A surface that mixes exposed strands, charged side chains and a few nonpolar patches poses a demanding chemical problem: a binder must cover the nonpolar groups while finding partners for the polar groups it shields from water. Here that surface belonged to L antigen family member 3 from Brachionus, possibly a single domain of it, and the binder was an antibody Fv. All structures and binding outcomes below were computed, and none was measured.

Target sequence: MNDLLTAQLTIPFSCQKHAKIVYETLRVDQEPRKNLIKREISLNPSSVTVAWWAKESRILRVSVQSIIDHIHSILTTIHQFE

Starting Fv: VH: EVQLQESGPGLVKPSETLSLTCTVSGDPLSLNFLNWIRQPPGRALEWMGYIDHNGYPVYSLSLRSRITISRDTSKNQYSLRLSSVTAADTAMYYCALKDLSGEPRIYWGQGTTVTVSS VL: DIVLTQSPSSLSASVGDRVTITCRASESVSDSISDYLHWFQQKPGKAPKLLIYLADWLQSGVPSRFSGSGSGTDFTLTISSLQPEDFATYYCQQTYSTPYTFGQGTKLEIK

Numbering is sequential along each chain. Binder residues carry H: (heavy) or L: (light), and target residues have no prefix. Initially, the heavy chain lay against Gln8, Asn44 and Trp53, and the light chain against Arg27 and the strand from Ile37 to Ile41. A script chose the mutations, and each trial was compared with the incumbent, the best design up to that point.

In trial 1, H:S101R/L:S30K/L:S34L/L:Y53D was predicted to diminish binding greatly. No reliable placement emerged, so new contacts could not be read. H:Ser101 had hydrogen-bonded to Gln8 through its backbone, and L:Ser34 to the Arg39 backbone. A leucine side chain cannot make the latter bond, which may have contributed.

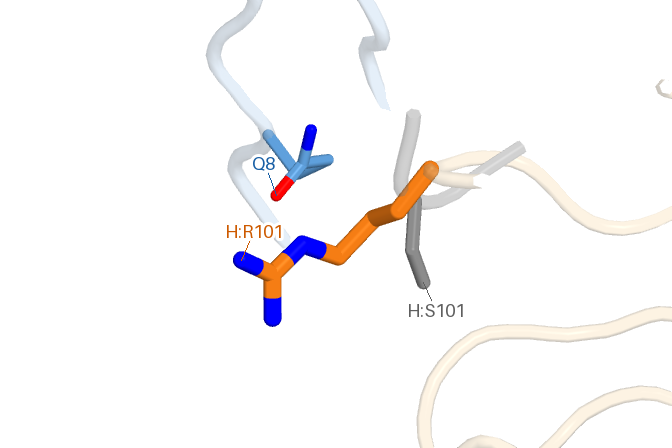
H:S101R near Gln8, with the variant laid onto the earlier pose; in close-ups, old side chains are gray, new ones orange and target residues blue. These views use one predicted model apiece and draw its polar contacts as dashes; the discussion ignores those that don't recur across predictions.

When H:L100V was introduced in trial 2, modelled binding was essentially unchanged. Valine rested against Ala51 and Trp53 as leucine had, suggesting that this patch accepted a shorter aliphatic group. The incumbent was retained.

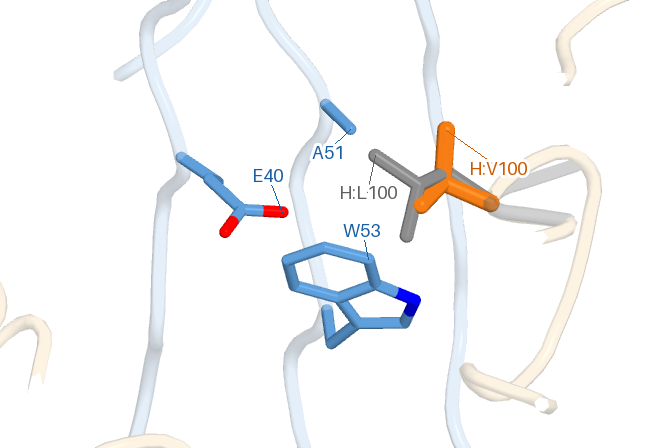
H:L100V with Glu40, Ala51 and Trp53.

Carrying H:F33Y/H:L100N/H:E103T/L:D31Y, the trial 3 binder was predicted to be about as strong as the incumbent and was not kept. H:Tyr33 gained a hydrogen bond to Asn44, while H:Tyr50 and H:Asp52 lost theirs. L:Tyr31 lay against Arg27 in place of a salt bridge to Arg39, and H:Asn100 only grazed the nonpolar patch. Gains and losses may have cancelled.

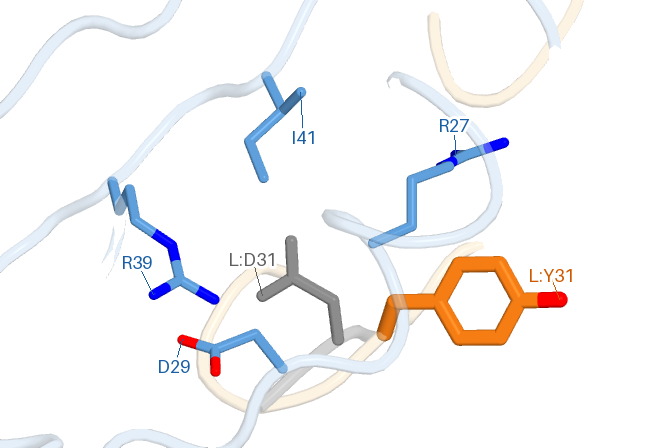
L:D31Y with Arg27, Asp29, Arg39 and Ile41.

With H:S101Y/L:S30K/L:S32Y/L:I33D in trial 4, the target was expected to be held far more weakly. The binding mode was uncertain. L:Ser32 had hydrogen-bonded to Arg39, and L:Ile33 had covered Ile37, Lys38 and Arg39, a nonpolar role for which aspartate seemed poorly suited.

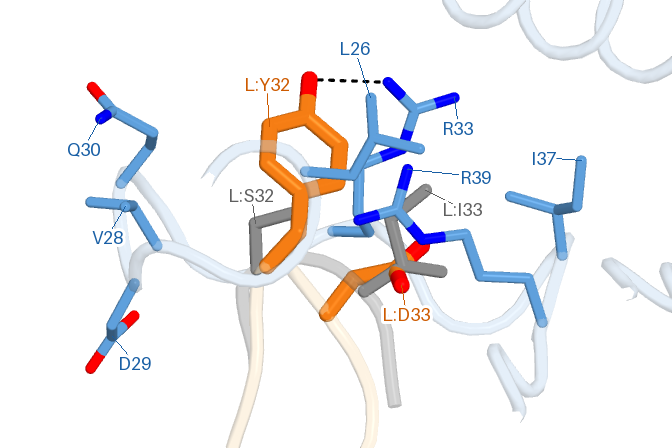
L:S32Y/L:I33D with Val28, Asp29, Ile37 and Arg39.

In trial 5, the model indicated that L:D31S likely diminished binding. The salt bridge to Arg39 gave way to a hydrogen bond from the binder's backbone to Lys34, and H:Tyr50 lost its bond to Asn44. A small neutral residue apparently offered too little in exchange for the carboxylate.

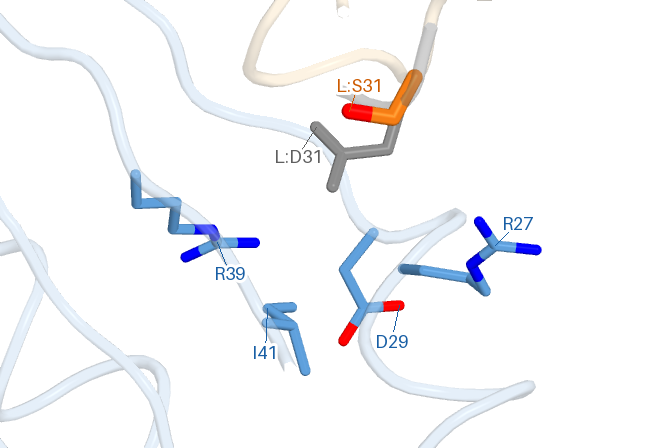
L:D31S with Arg27, Asp29, Arg39 and Ile41.

When H:H53E/H:K98E/L:S30D/L:S32K was introduced in trial 6, predicted binding fell sharply. The complex could not be modelled with confidence. H:Lys98 had paired with Glu40, and L:Ser32 with Arg39, so the new residues would have faced like charges at both sites, a plausible source of repulsion.

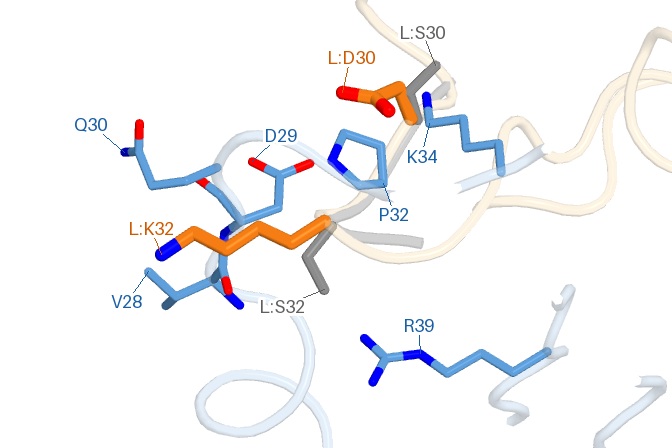
L:S32K/L:S30D near Asp29, Lys34 and Arg39, with the variant laid onto the earlier pose.

Carrying H:L31I/H:N54Q/H:P57I/L:I33V, the trial 7 binder was predicted to be stronger and became the incumbent. The longer H:Gln54 settled against Thr10, while H:Ile31 kept Gln8 but released Thr49. L:Val33 touched Glu31 and Arg39, leaving Ile37 and Lys38. Nearby, H:Phe33 closed on Ser42, and H:Tyr50 and H:Tyr56 on Asn44. A closer heavy-chain fit may have helped, although no mutation could be credited alone.

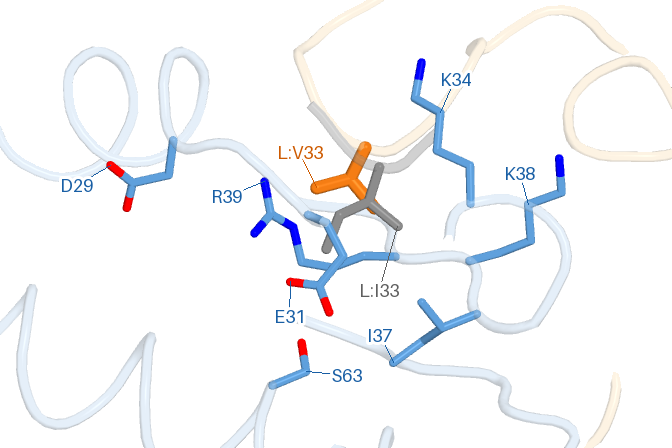
L:I33V with Glu31, Ile37, Lys38 and Arg39.

With H:D99N in trial 8, the target was expected to be held more weakly. Neither side chain at this CDR-H3 position touched the target consistently, so contacts did not explain the result.

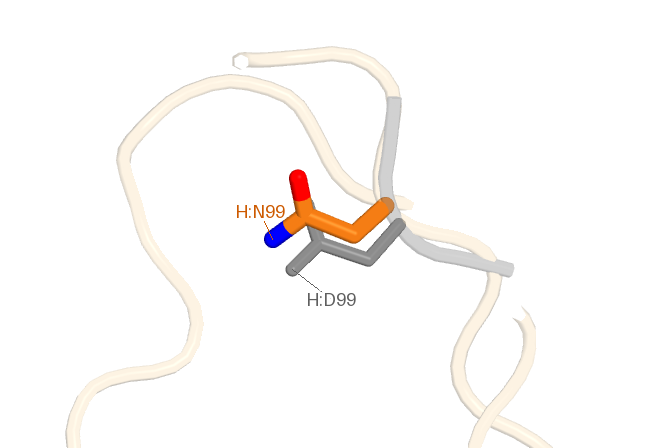
H:D99N, with no target residue close enough to be drawn.

In trial 9, H:S101G/L:D31E/L:S32L/L:Y36F was predicted to diminish binding greatly. H:Gly101 preserved the backbone bond to Gln8, and L:Glu31 the incumbent's salt bridge to Arg27. However, L:Leu32 lost serine's hydrogen bond to the Asp29 backbone, and L:Phe36 lost tyrosine's bonds to the Arg39 and Ile41 backbone. The missing hydroxyls were plausible causes.

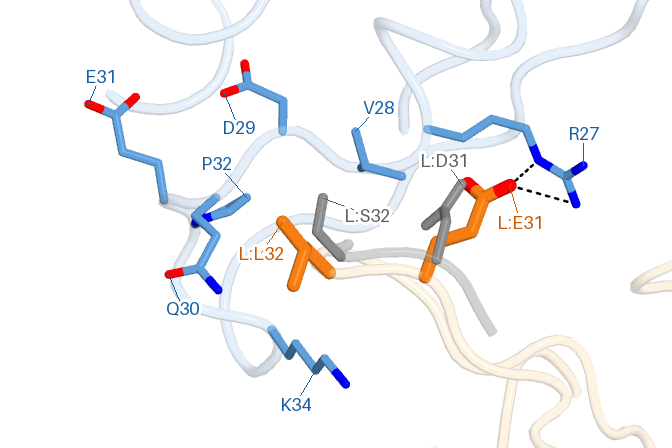
L:S32L/L:D31E with Arg27, Val28, Asp29 and Gln30.

When H:P104S/L:Y36H was introduced in trial 10, modelled binding was much weakened. Serine abandoned the contact that the proline ring had made with Trp53. L:His36 still touched Glu40 but lost Arg27 and the bonds to the strand backbone, perhaps because it lacked tyrosine's reach.

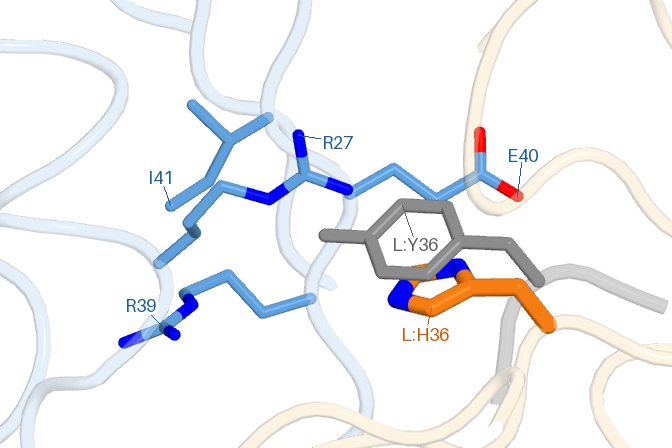
L:Y36H with Arg27, Arg39, Glu40 and Ile41.

Carrying H:I31Y/H:E103P, the trial 11 binder was predicted to be stronger and replaced the incumbent. H:Tyr31 extended its coverage from Gln8 to Leu9, and framework L:Tyr53 gained a hydrogen bond to Glu40. H:Pro103, like glutamate, only brushed Thr6 and Trp53. Either the broader ring or a stiffer CDR-H3 could have been responsible.

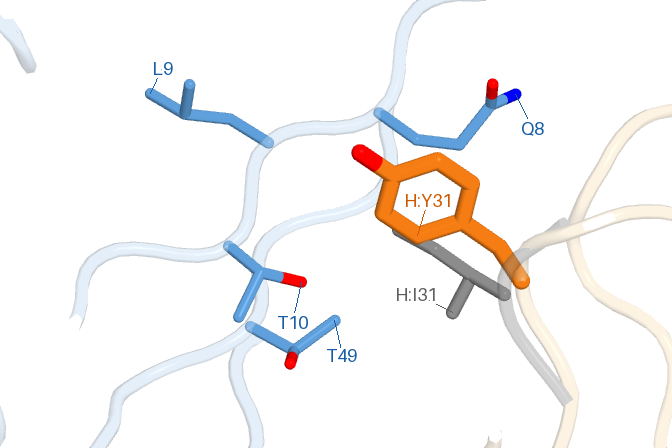
H:I31Y with Gln8, Leu9, Thr10 and Thr49.

With H:D52E/H:Y56M/H:S101T/L:L54H in trial 12, the target was expected to be held far more weakly. H:Glu52 still bonded to Asn44, but H:Met56 gained Leu43 while giving up Ser46 and Ser47. H:Thr101 lost the backbone bond to Gln8, and L:His54 lost leucine's contact with Trp53. The cost may have been spread across these sites.

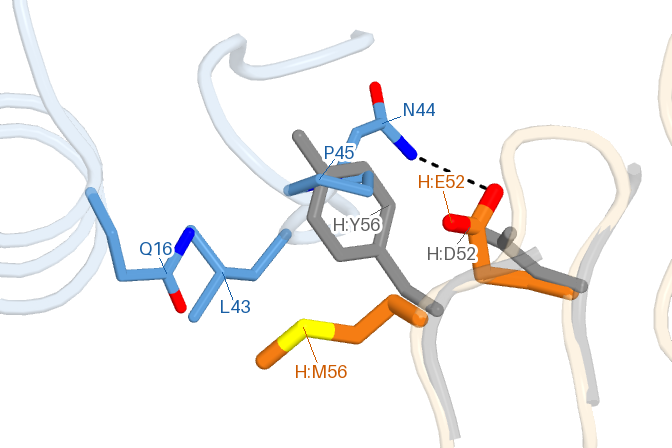
H:Y56M/H:D52E with Leu43, Asn44 and Pro45, the old binder laid onto the new pose.

In trial 13, the model indicated that H:Y31I/L:W57E greatly diminished binding. H:Ile31 relinquished Leu9. L:Glu57 formed a salt bridge with Lys38 but lost tryptophan's contacts with Leu4 and Trp53, and H:Leu100 and H:Gly102 also let go of Trp53. The new ion pair apparently could not offset the lost aromatic surface.

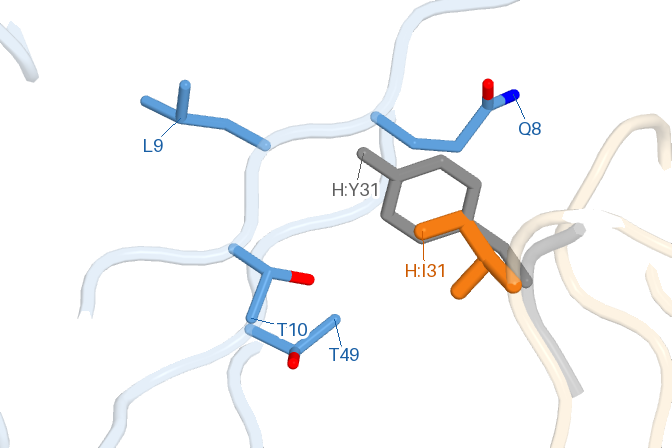
H:Y31I with Gln8, Leu9, Thr10 and Thr49.

When H:D99N was introduced again in trial 14, predicted binding improved, and the variant became the incumbent. The position still had no persistent target contact. The reversal from trial 8 might have reflected the intervening H:I31Y/H:E103P or variation between predictions; contacts offered no explanation.

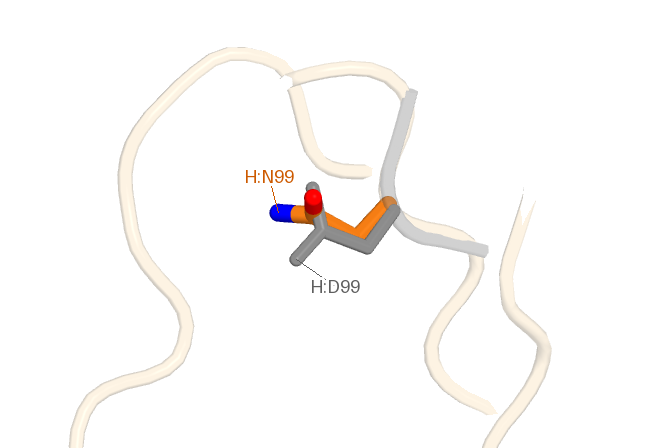
H:D99N, with no target residue near enough to appear.

Carrying H:Y50F/L:Y36R, the trial 15 binder was predicted to be far weaker. Its position on the target shifted, and H:Phe50, lacking a hydroxyl, lost Asn44. L:Arg36 paired with Glu40 but forfeited the bonds to the strand backbone and approached the like-charged Arg27, which probably outweighed the new salt bridge.

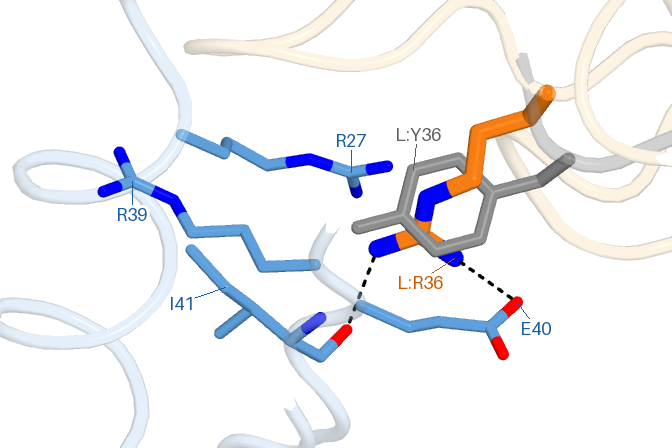
L:Y36R with Arg27, Arg39, Glu40 and Ile41.

With H:Y31G/H:Y50F/L:S32Y/L:D56T in trial 16, the target was expected to be held much more weakly. H:Gly31 scarcely reached Gln8, and H:Phe50 again lost Asn44. L:Tyr32 lay against Val28, Asp29 and Gln30 without serine's hydrogen bonds to the Arg27 and Asp29 backbone. L:Thr56 reduced the Lys38 salt bridge to a hydrogen bond. Any of these could have contributed.

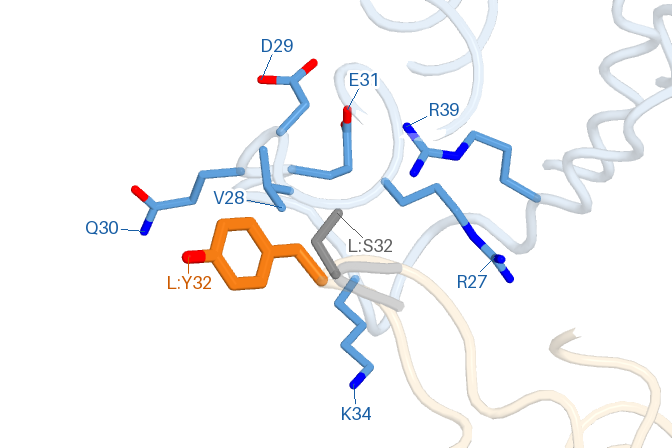
L:S32Y with Arg27, Val28, Asp29 and Gln30.

In trial 17, H:Y50H/H:I57L/L:D56T/L:L58T was predicted to diminish binding. H:His50 preserved the hydrogen bond to Asn44, and H:Leu57 and L:Thr58 remained peripheral. L:Thr56 lost the salt bridge to Lys38, and L:Leu54 also withdrew from that lysine, suggesting that the cost arose there.

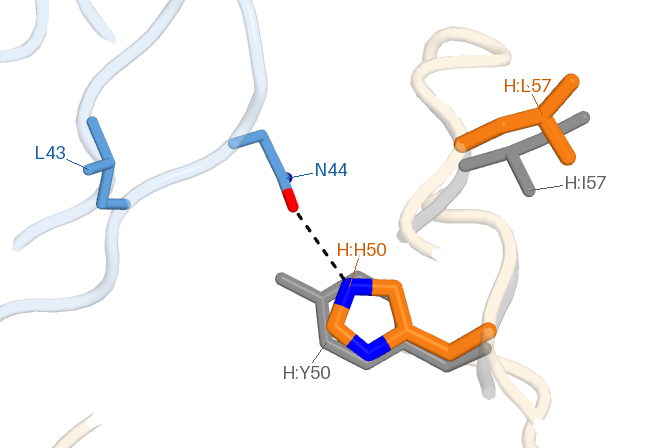
H:Y50H/H:I57L with Leu43 and Asn44.

When L:S34Q/L:L58I was introduced in trial 18, predicted binding fell sharply. No dependable arrangement was found. L:Leu58 had made no lasting contact, whereas L:Ser34 had bonded to the Arg39 backbone. As with leucine in trial 1, the larger side chain may not have fitted beside the strand.

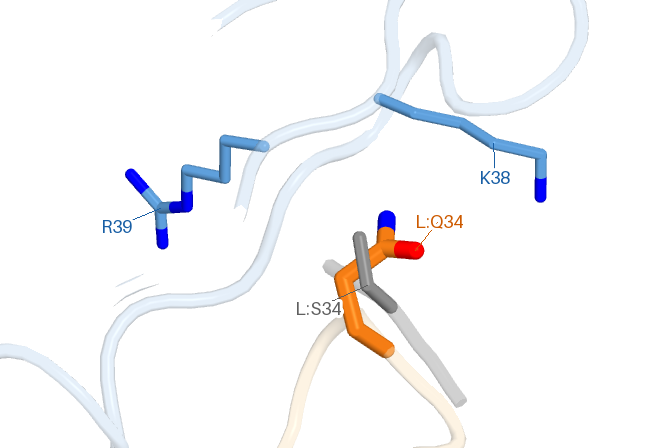
L:S34Q with Lys38 and Arg39.

The trial 14 design was the best overall. It differed from the start by H:L31Y/H:N54Q/H:P57I/H:D99N/H:E103P/L:I33V, had a confidently modelled interface and was predicted to bind far better.

Final Fv: VH: EVQLQESGPGLVKPSETLSLTCTVSGDPLSYNFLNWIRQPPGRALEWMGYIDHQGYIVYSLSLRSRITISRDTSKNQYSLRLSSVTAADTAMYYCALKNLSGPPRIYWGQGTTVTVSS VL: DIVLTQSPSSLSASVGDRVTITCRASESVSDSVSDYLHWFQQKPGKAPKLLIYLADWLQSGVPSRFSGSGSGTDFTLTISSLQPEDFATYYCQQTYSTPYTFGQGTKLEIK

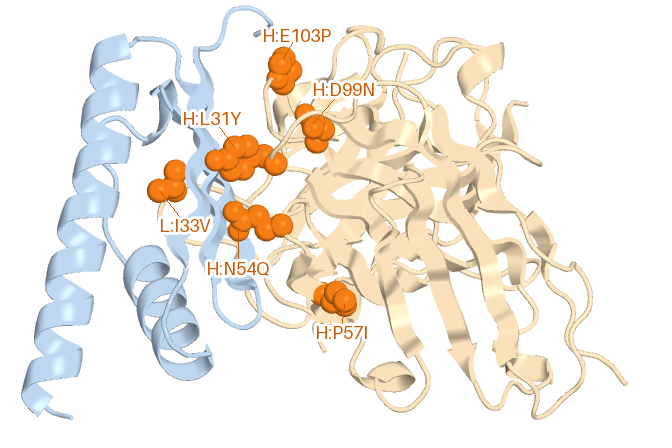
The final complex, with the target pale blue, the binder pale orange and side chains that differ from the start as orange spheres.

Although most mutations were tested in groups, the predictions favored a consistent chemistry. Exposed target backbone was best met by hydroxyls of suitable reach: small serines at L:32 and L:34, and tyrosine at L:36. Charges were matched by H:Lys98 at Glu40, L:Asp56 at Lys38 and L:Asp31 at Arg27 and Arg39, although tyrosine at L:31 was tolerated alongside other changes. Asn44 favored polar partners such as H:Tyr50 and H:Asp52, with H:Tyr56 covering its loop. Trp53 favored nonpolar neighbors, namely L:Trp57, H:Pro104 and leucine or valine at H:100. The improved designs placed H:Gln54 at Thr10 and, later, H:Tyr31 over Gln8 and Leu9. The predictions argued against enlarging the light-chain serines, removing hydrogen-bonding hydroxyls, apposing like charges, and trading aromatic contacts or backbone hydrogen bonds for a new salt bridge.